The target is a bacterial nitrogen regulatory protein of the P-II family.

Target sequence: MKRKLLTVITEQALERQLVQCIKAAGAHGYTITEARGEGQRGVRNADFDQGANIRVEVVCEANVAQQISEELHRRYFRDFAMVLYLSDVEVLRPEKF

Starting antibody Fv, numbered sequentially along each chain: VH: QVQLQESGAEVMKPGASVKISCKATGYDVLDSDMEWVKQRPGHGLEWIGEIRFFIGKTYYNEKFKGKATFTADTSSNTAYMQLSSLTSEDSAVYYCARGLLPIDYWGQGTTLTVSS VL: DIELTQSPATLSVTPGDSVSLSCRASQSVKISLHWYQQKSHESPRLLIKYANQLESGIPSRFSGSGSGTDFTLSINSVETEDFGMYFCQQQYGSTFTFGGGTKLEIK

All structures and effects on binding here come from modeling, and none has been tested by experiment.

Q: Is heavy R52→Q / light K30→M worth making in the starting design?

A: Probably, yes. A gain in binding is predicted, and this mutant becomes the baseline. In CDR-H2, heavy R52 hydrogen-bonded to the backbone of target R75 but sat near the like-charged R74. Glutamine only grazes target R75 and Y76, while light position 30 stays at the fringe near target E70. Relief of repulsion may outweigh the lost bond and the loss of heavy K57's salt bridge to target D79.

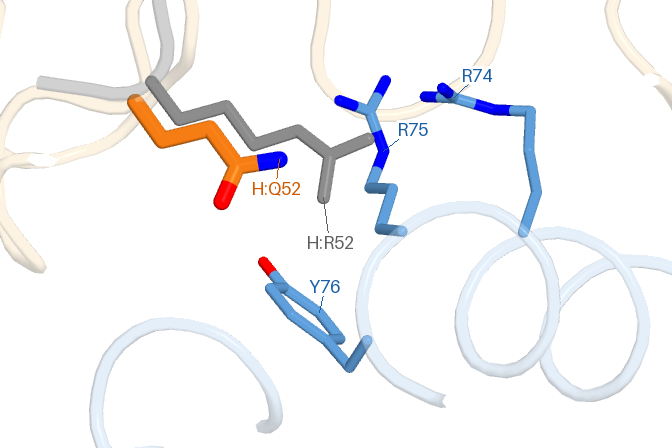
Heavy R52→Q beside target R74, R75 and Y76, with the old side chain gray, the new one orange and target residues blue. Dashes in these pictures mark polar contacts in a single prediction; the discussion ignores those that don't recur across predictions.

Q: Does heavy G99→Y / light F96→I give the target a stronger partner than the baseline?

A: No, a weaker one is predicted, so the baseline stays. In CDR-H3, tyrosine adds contact with target E71 and R74, and light I96 meets R74 as phenylalanine did. However, heavy L100 loses its backbone hydrogen bond to target R75, perhaps because the bulky ring shifts the loop.

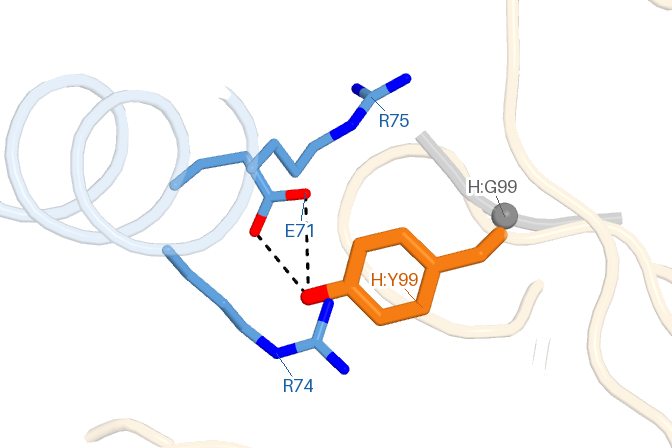
Heavy G99→Y with target E71, R74 and R75.

Q: Is complex formation favored or disfavored by heavy F54→N / light S32→K?

A: Strongly disfavored in the model, which finds no reliable binding arrangement. Heavy F54 lay against target R16 and Q17, and light S32 hydrogen-bonded to target E70. Asparagine offers less nonpolar surface, and lysine may be too long for the serine's place despite its complementary charge. Both are discarded.

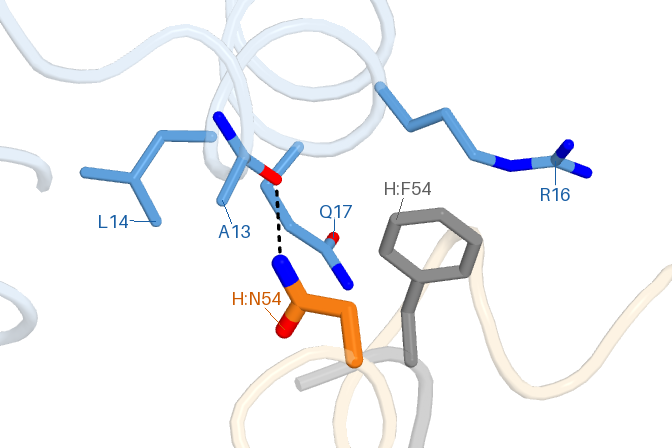
Heavy F54→N with target A13, L14, R16 and Q17.

Q: Would heavy E50→Q / light I31→K be worthwhile?

A: Probably not; binding is predicted to fall sharply, and the baseline stands. Heavy E50 formed a salt bridge with target R74, which neutral glutamine cannot do, and light I31 rested on target Q66. With the modeled complex too uncertain to read, either loss could be responsible.

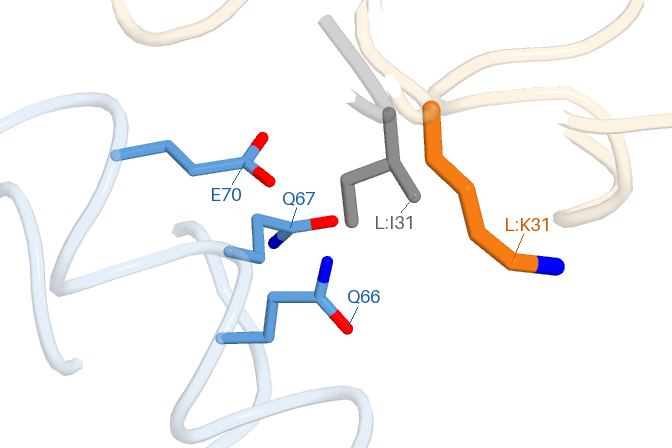
Light I31→K with target Q66, Q67 and E70.

Q: Could heavy L100→R make the antibody a stronger partner?

A: No, a far weaker one is expected, and it is dropped. This CDR-H3 leucine touched target A24 while its backbone bonded to target R75. Arginine yields no dependable complex, plausibly because it brings a long, charged group to a nonpolar spot near another arginine.

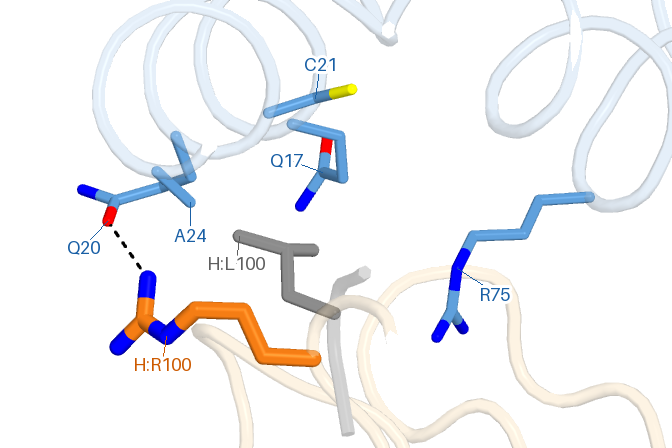
Heavy L100→R with target Q17, Q20, C21, A24 and R75.

Q: Does heavy L100→D favor or disfavor the complex?

A: It heavily disfavors the predicted complex and is also dropped. Aspartate might complement target R75, but it gives up leucine's greasy contact with target A24, and no clear placement emerges. Since both charges fare badly, the site probably needs a nonpolar side chain.

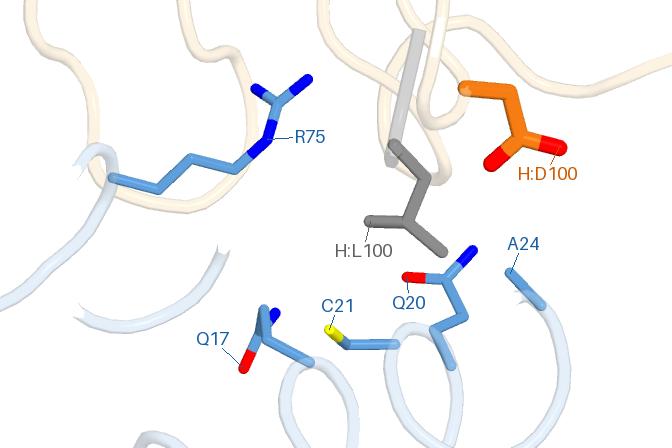
Heavy L100→D with target Q17, Q20, C21, A24 and R75.

Q: Is it worth trying heavy D31→H / heavy Q52→I?

A: Probably not; a large loss of binding is predicted, leaving the baseline in place. In CDR-H1, heavy D31 paired with target R16 and leaned on Q20, whereas heavy Q52 made little contact. That makes removal of the acid the likelier cause, though the mutant's geometry is unresolved.

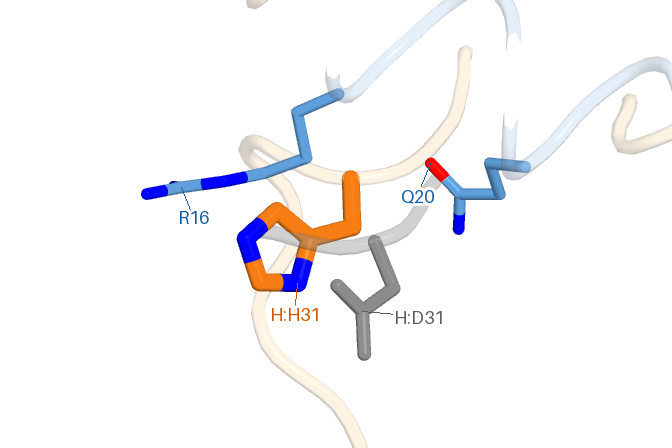
Heavy D31→H with target R16 and Q20.

Q: Does the target get a stronger partner from heavy L30→W / light Q91→N?

A: No, a weaker one in the model, so neither is kept. Heavy position 30 goes from slight contact to a backbone hydrogen bond with target Q17, heavy F54 reaches target L14, and light N91 retains the bond to target E71. But heavy D28 loses its salt bridge to target R16, possibly as CDR-H1 accommodates tryptophan.

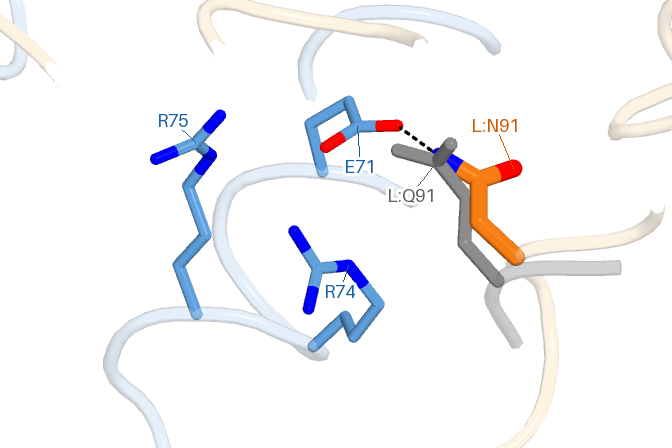
Light Q91→N with target E71, R74 and R75.

Q: Is association favored or disfavored by heavy L30→W / heavy D33→Q?

A: Disfavored, by prediction, and the baseline holds. Tryptophan, like leucine, only skims target R16 and Q17. Heavy Q33 trades a salt bridge with target R75 for hydrogen bonds to R75 and Y76, and heavy K57 regains target D79. The contacts give no clear explanation, though both tryptophan mutants lose ground.

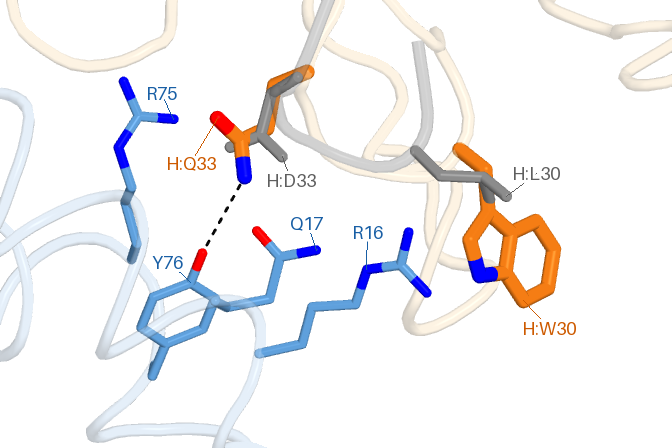
Heavy D33→Q and L30→W with target R16, Q17, R75 and Y76.

Q: Would heavy L101→K / light Q53→S pay off?

A: Probably not; modeled binding drops steeply, with no trustworthy complex, and the mutant is set aside. Heavy L101 nestled against target A24, A25 and E71, and light Q53 hydrogen-bonded to target Q67. Burying lysine against alanines is likely costly, and serine may fall short of Q67.

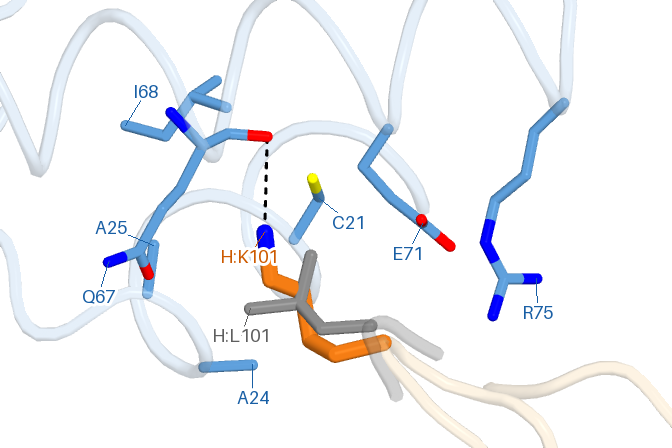
Heavy L101→K with target C21, A24, A25, Q67, I68, E71 and R75.

Q: Does heavy F54→L / light S94→R produce a stronger partner?

A: No, a roughly equivalent one is predicted, and the baseline is retained. Leucine covers target R16 and Q17 as phenylalanine did, suggesting that an aromatic ring is dispensable. In CDR-L3, position 94 goes from brushing target R78 to placing a positive charge near R74, with no evident net cost for the pair.

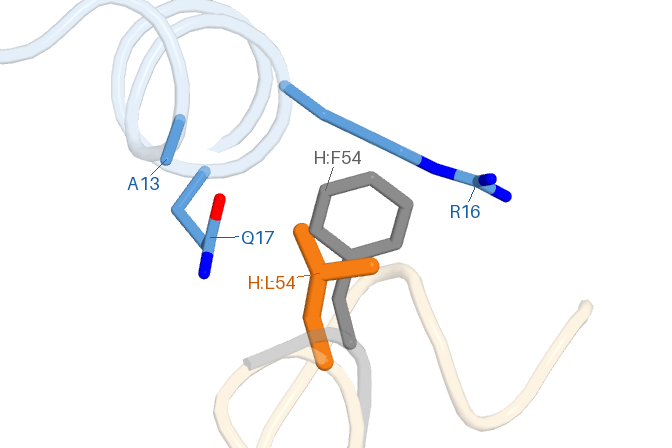
Heavy F54→L with target A13, R16 and Q17.

Q: Is the bound state favored or disfavored by heavy Q52→R / heavy L100→M?

A: Greatly disfavored in the prediction, which settles on no credible complex, so both are left behind. Arginine returns to a spot beside target R75 where the starting design tolerated it. Suspicion therefore falls on methionine, which may not reproduce branched leucine's fit against target A24, although neither effect is isolated.

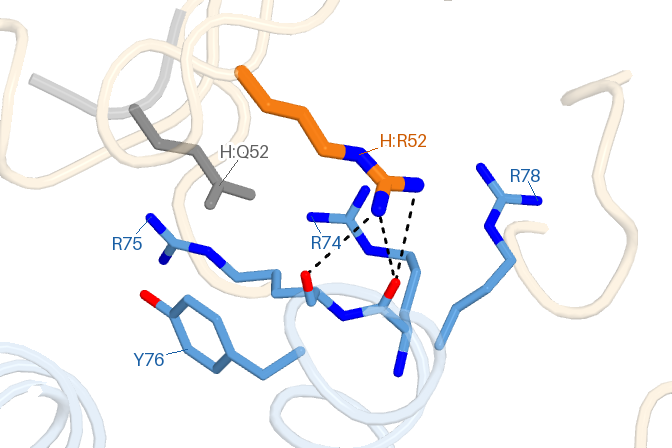
Heavy Q52→R with target R74, R75, Y76 and R78.

Q: Is heavy G99→Q / light G93→T worth adopting?

A: Probably, yes. Binding is expected to improve, and this is the new baseline. Glycine 99 only grazed target R75, and glutamine extends that light contact to E71 and R74. Light position 93 remains marginal to target R74. Heavy I55 gains contact with target Q17, while heavy D33 loses its salt bridge to R75. These shifts do not clearly explain the gain.

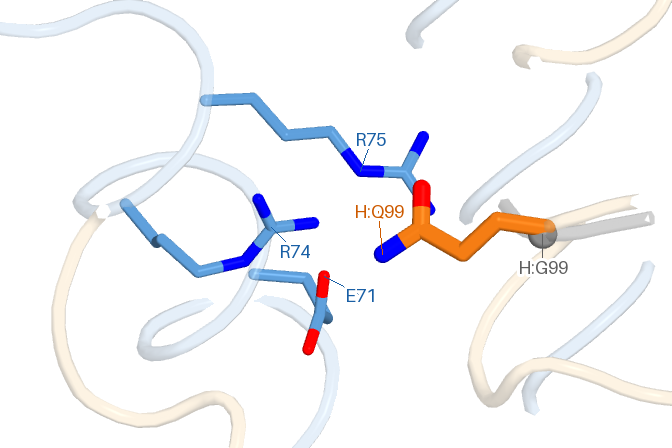
Heavy G99→Q with target E71, R74 and R75.

Q: Does heavy D33→N offer the target a stronger partner?

A: Yes, a stronger one is predicted, and it takes over as the baseline. The aspartate had no salt bridge left, and asparagine also makes only faint contact, so shedding an unpaired charge may help. Heavy Q99 now hydrogen-bonds to target E71, heavy L30's backbone bonds to target Q17, and heavy I55 moves from Q17 to Y76. Light Y50 and Q91 lose bonds to target E71 and R74, respectively.

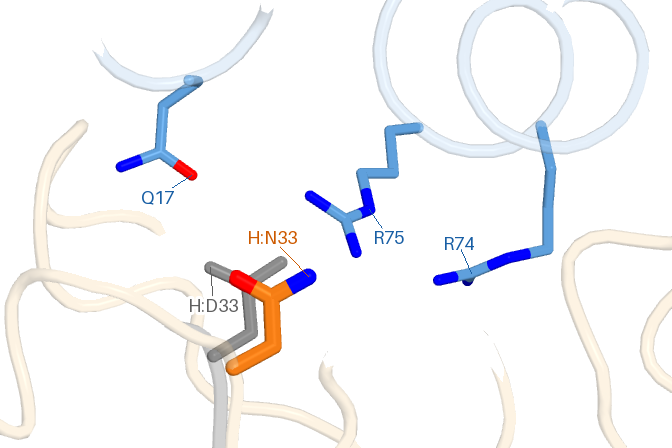
Heavy D33→N with target Q17, R74 and R75.

Q: Is complex formation helped or hindered by heavy D31→A / heavy L101→F?

A: Severely hindered in the model, with no convincing fit, and the baseline stays. Alanine cannot keep heavy D31's salt bridge to target R16. Phenylalanine is nonpolar but may be too large for the niche heavy L101 filled among target C21, A24, A25 and E71.

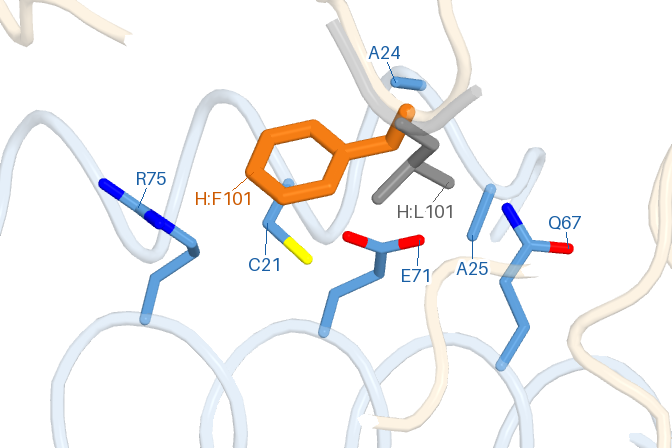
Heavy L101→F with target C21, A24, A25, Q67, E71 and R75.

Q: Would heavy Q99→E / light T93→S be a worthwhile change?

A: Probably not; binding is predicted to decline, and neither is kept. Heavy Q99 hydrogen-bonded to target E71, R74 and R75. Glutamate forms salt bridges with the arginines but sits near the acidic E71, and heavy L100's backbone bond to R75 disappears. Those costs may outweigh added contacts from light Y50 and Q91 to target E71. Light position 93 remains peripheral.

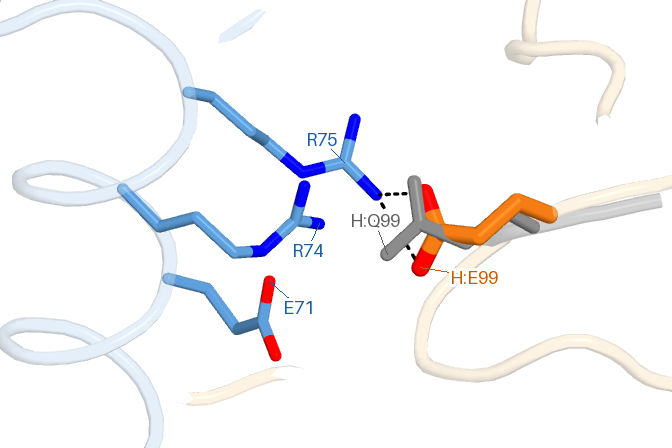
Heavy Q99→E with target E71, R74 and R75.

Q: Does heavy Q52→S / heavy I55→K create a stronger partner?

A: No, a weaker one is computed, so the baseline is unchanged. Serine loses glutamine's slight hold on target R75 and Y76. Lysine keeps isoleucine's contact with target F80 but loses Y76, suggesting a poorer match to this aromatic patch. Heavy F54 also shifts from target R16 toward A13, L14 and F80, and light Q53 releases target Q67.

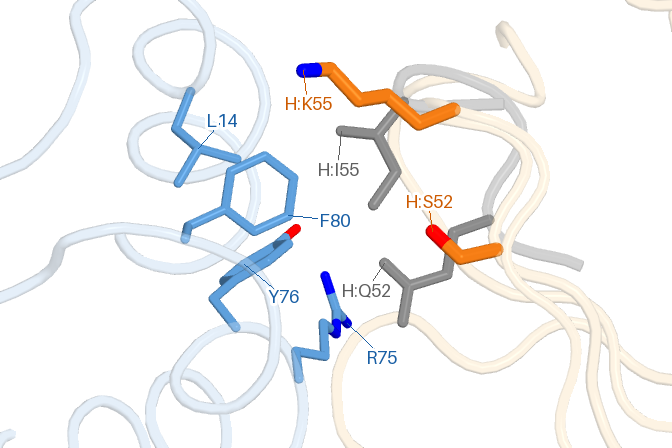
Heavy I55→K and Q52→S with target L14, R75, Y76 and F80.

Q: Is complex formation favored or disfavored by light Q53→T / light S94→N?

A: Favored in the model, and both are carried forward. In CDR-L2, threonine keeps the hydrogen bond to target Q67 and adds one to N63. Asparagine turns a glancing contact with target R74 into a hydrogen bond. These gains plausibly offset heavy Y59's lost bond to target D79 and heavy K57's approach to the like-charged R78. Heavy F54 meanwhile exchanges target R16 for A13.

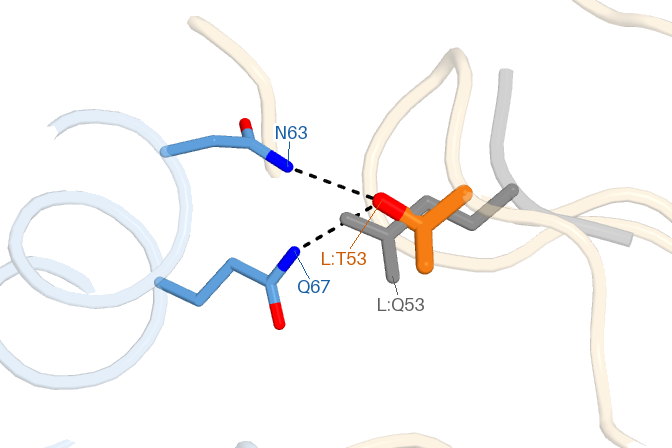
Light Q53→T with target N63 and Q67.

The best design overall is predicted to bind far better than the start. It carries heavy D33→N / R52→Q / G99→Q and light K30→M / Q53→T / G93→T / S94→N.

Its sequence: VH: QVQLQESGAEVMKPGASVKISCKATGYDVLDSNMEWVKQRPGHGLEWIGEIQFFIGKTYYNEKFKGKATFTADTSSNTAYMQLSSLTSEDSAVYYCARQLLPIDYWGQGTTLTVSS VL: DIELTQSPATLSVTPGDSVSLSCRASQSVMISLHWYQQKSHESPRLLIKYANTLESGIPSRFSGSGSGTDFTLSINSVETEDFGMYFCQQQYTNTFTFGGGTKLEIK

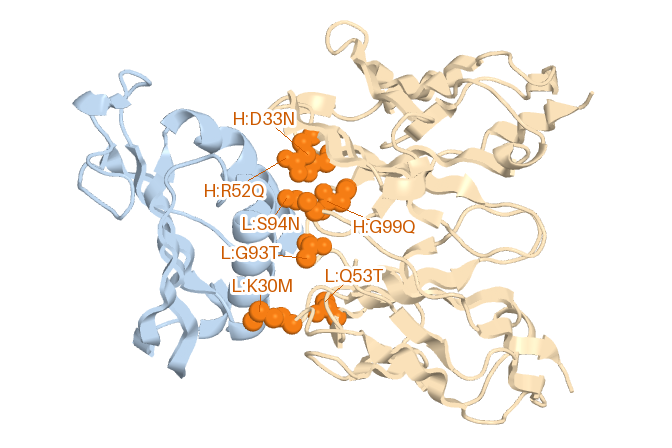
The whole final complex, with the target pale blue, the binder pale orange and side chains that differ from the start as orange spheres.

For this target, the predictions favor leucines at heavy 100 and 101 against the helical patch of target C21, A24 and A25, with the backbone of heavy 100 bonded to target R75. Nonpolar side chains suit heavy 54, near target A13, L14 and Q17, and heavy 55, against target Y76 and F80. Acids at heavy 28 and 31 pair with target R16, one at heavy 50 pairs with R74, and heavy K57 meets target D79.

Around target E71, R74 and R75, where opposite charges cluster, the models otherwise prefer neutral amides, as at heavy 33, 52 and 99 and light 91 and 94. Light I31 lies along target Q66 and Q67, while small hydroxyl side chains at light 32 and 53 bond to target E70 and to N63 and Q67, respectively.

The clearest thing to avoid is charge at heavy 100. Paired substitutions also caution against replacing either CDR-H3 leucine, removing the acids at heavy 31 or 50, and adding large rings at heavy 30 or 99.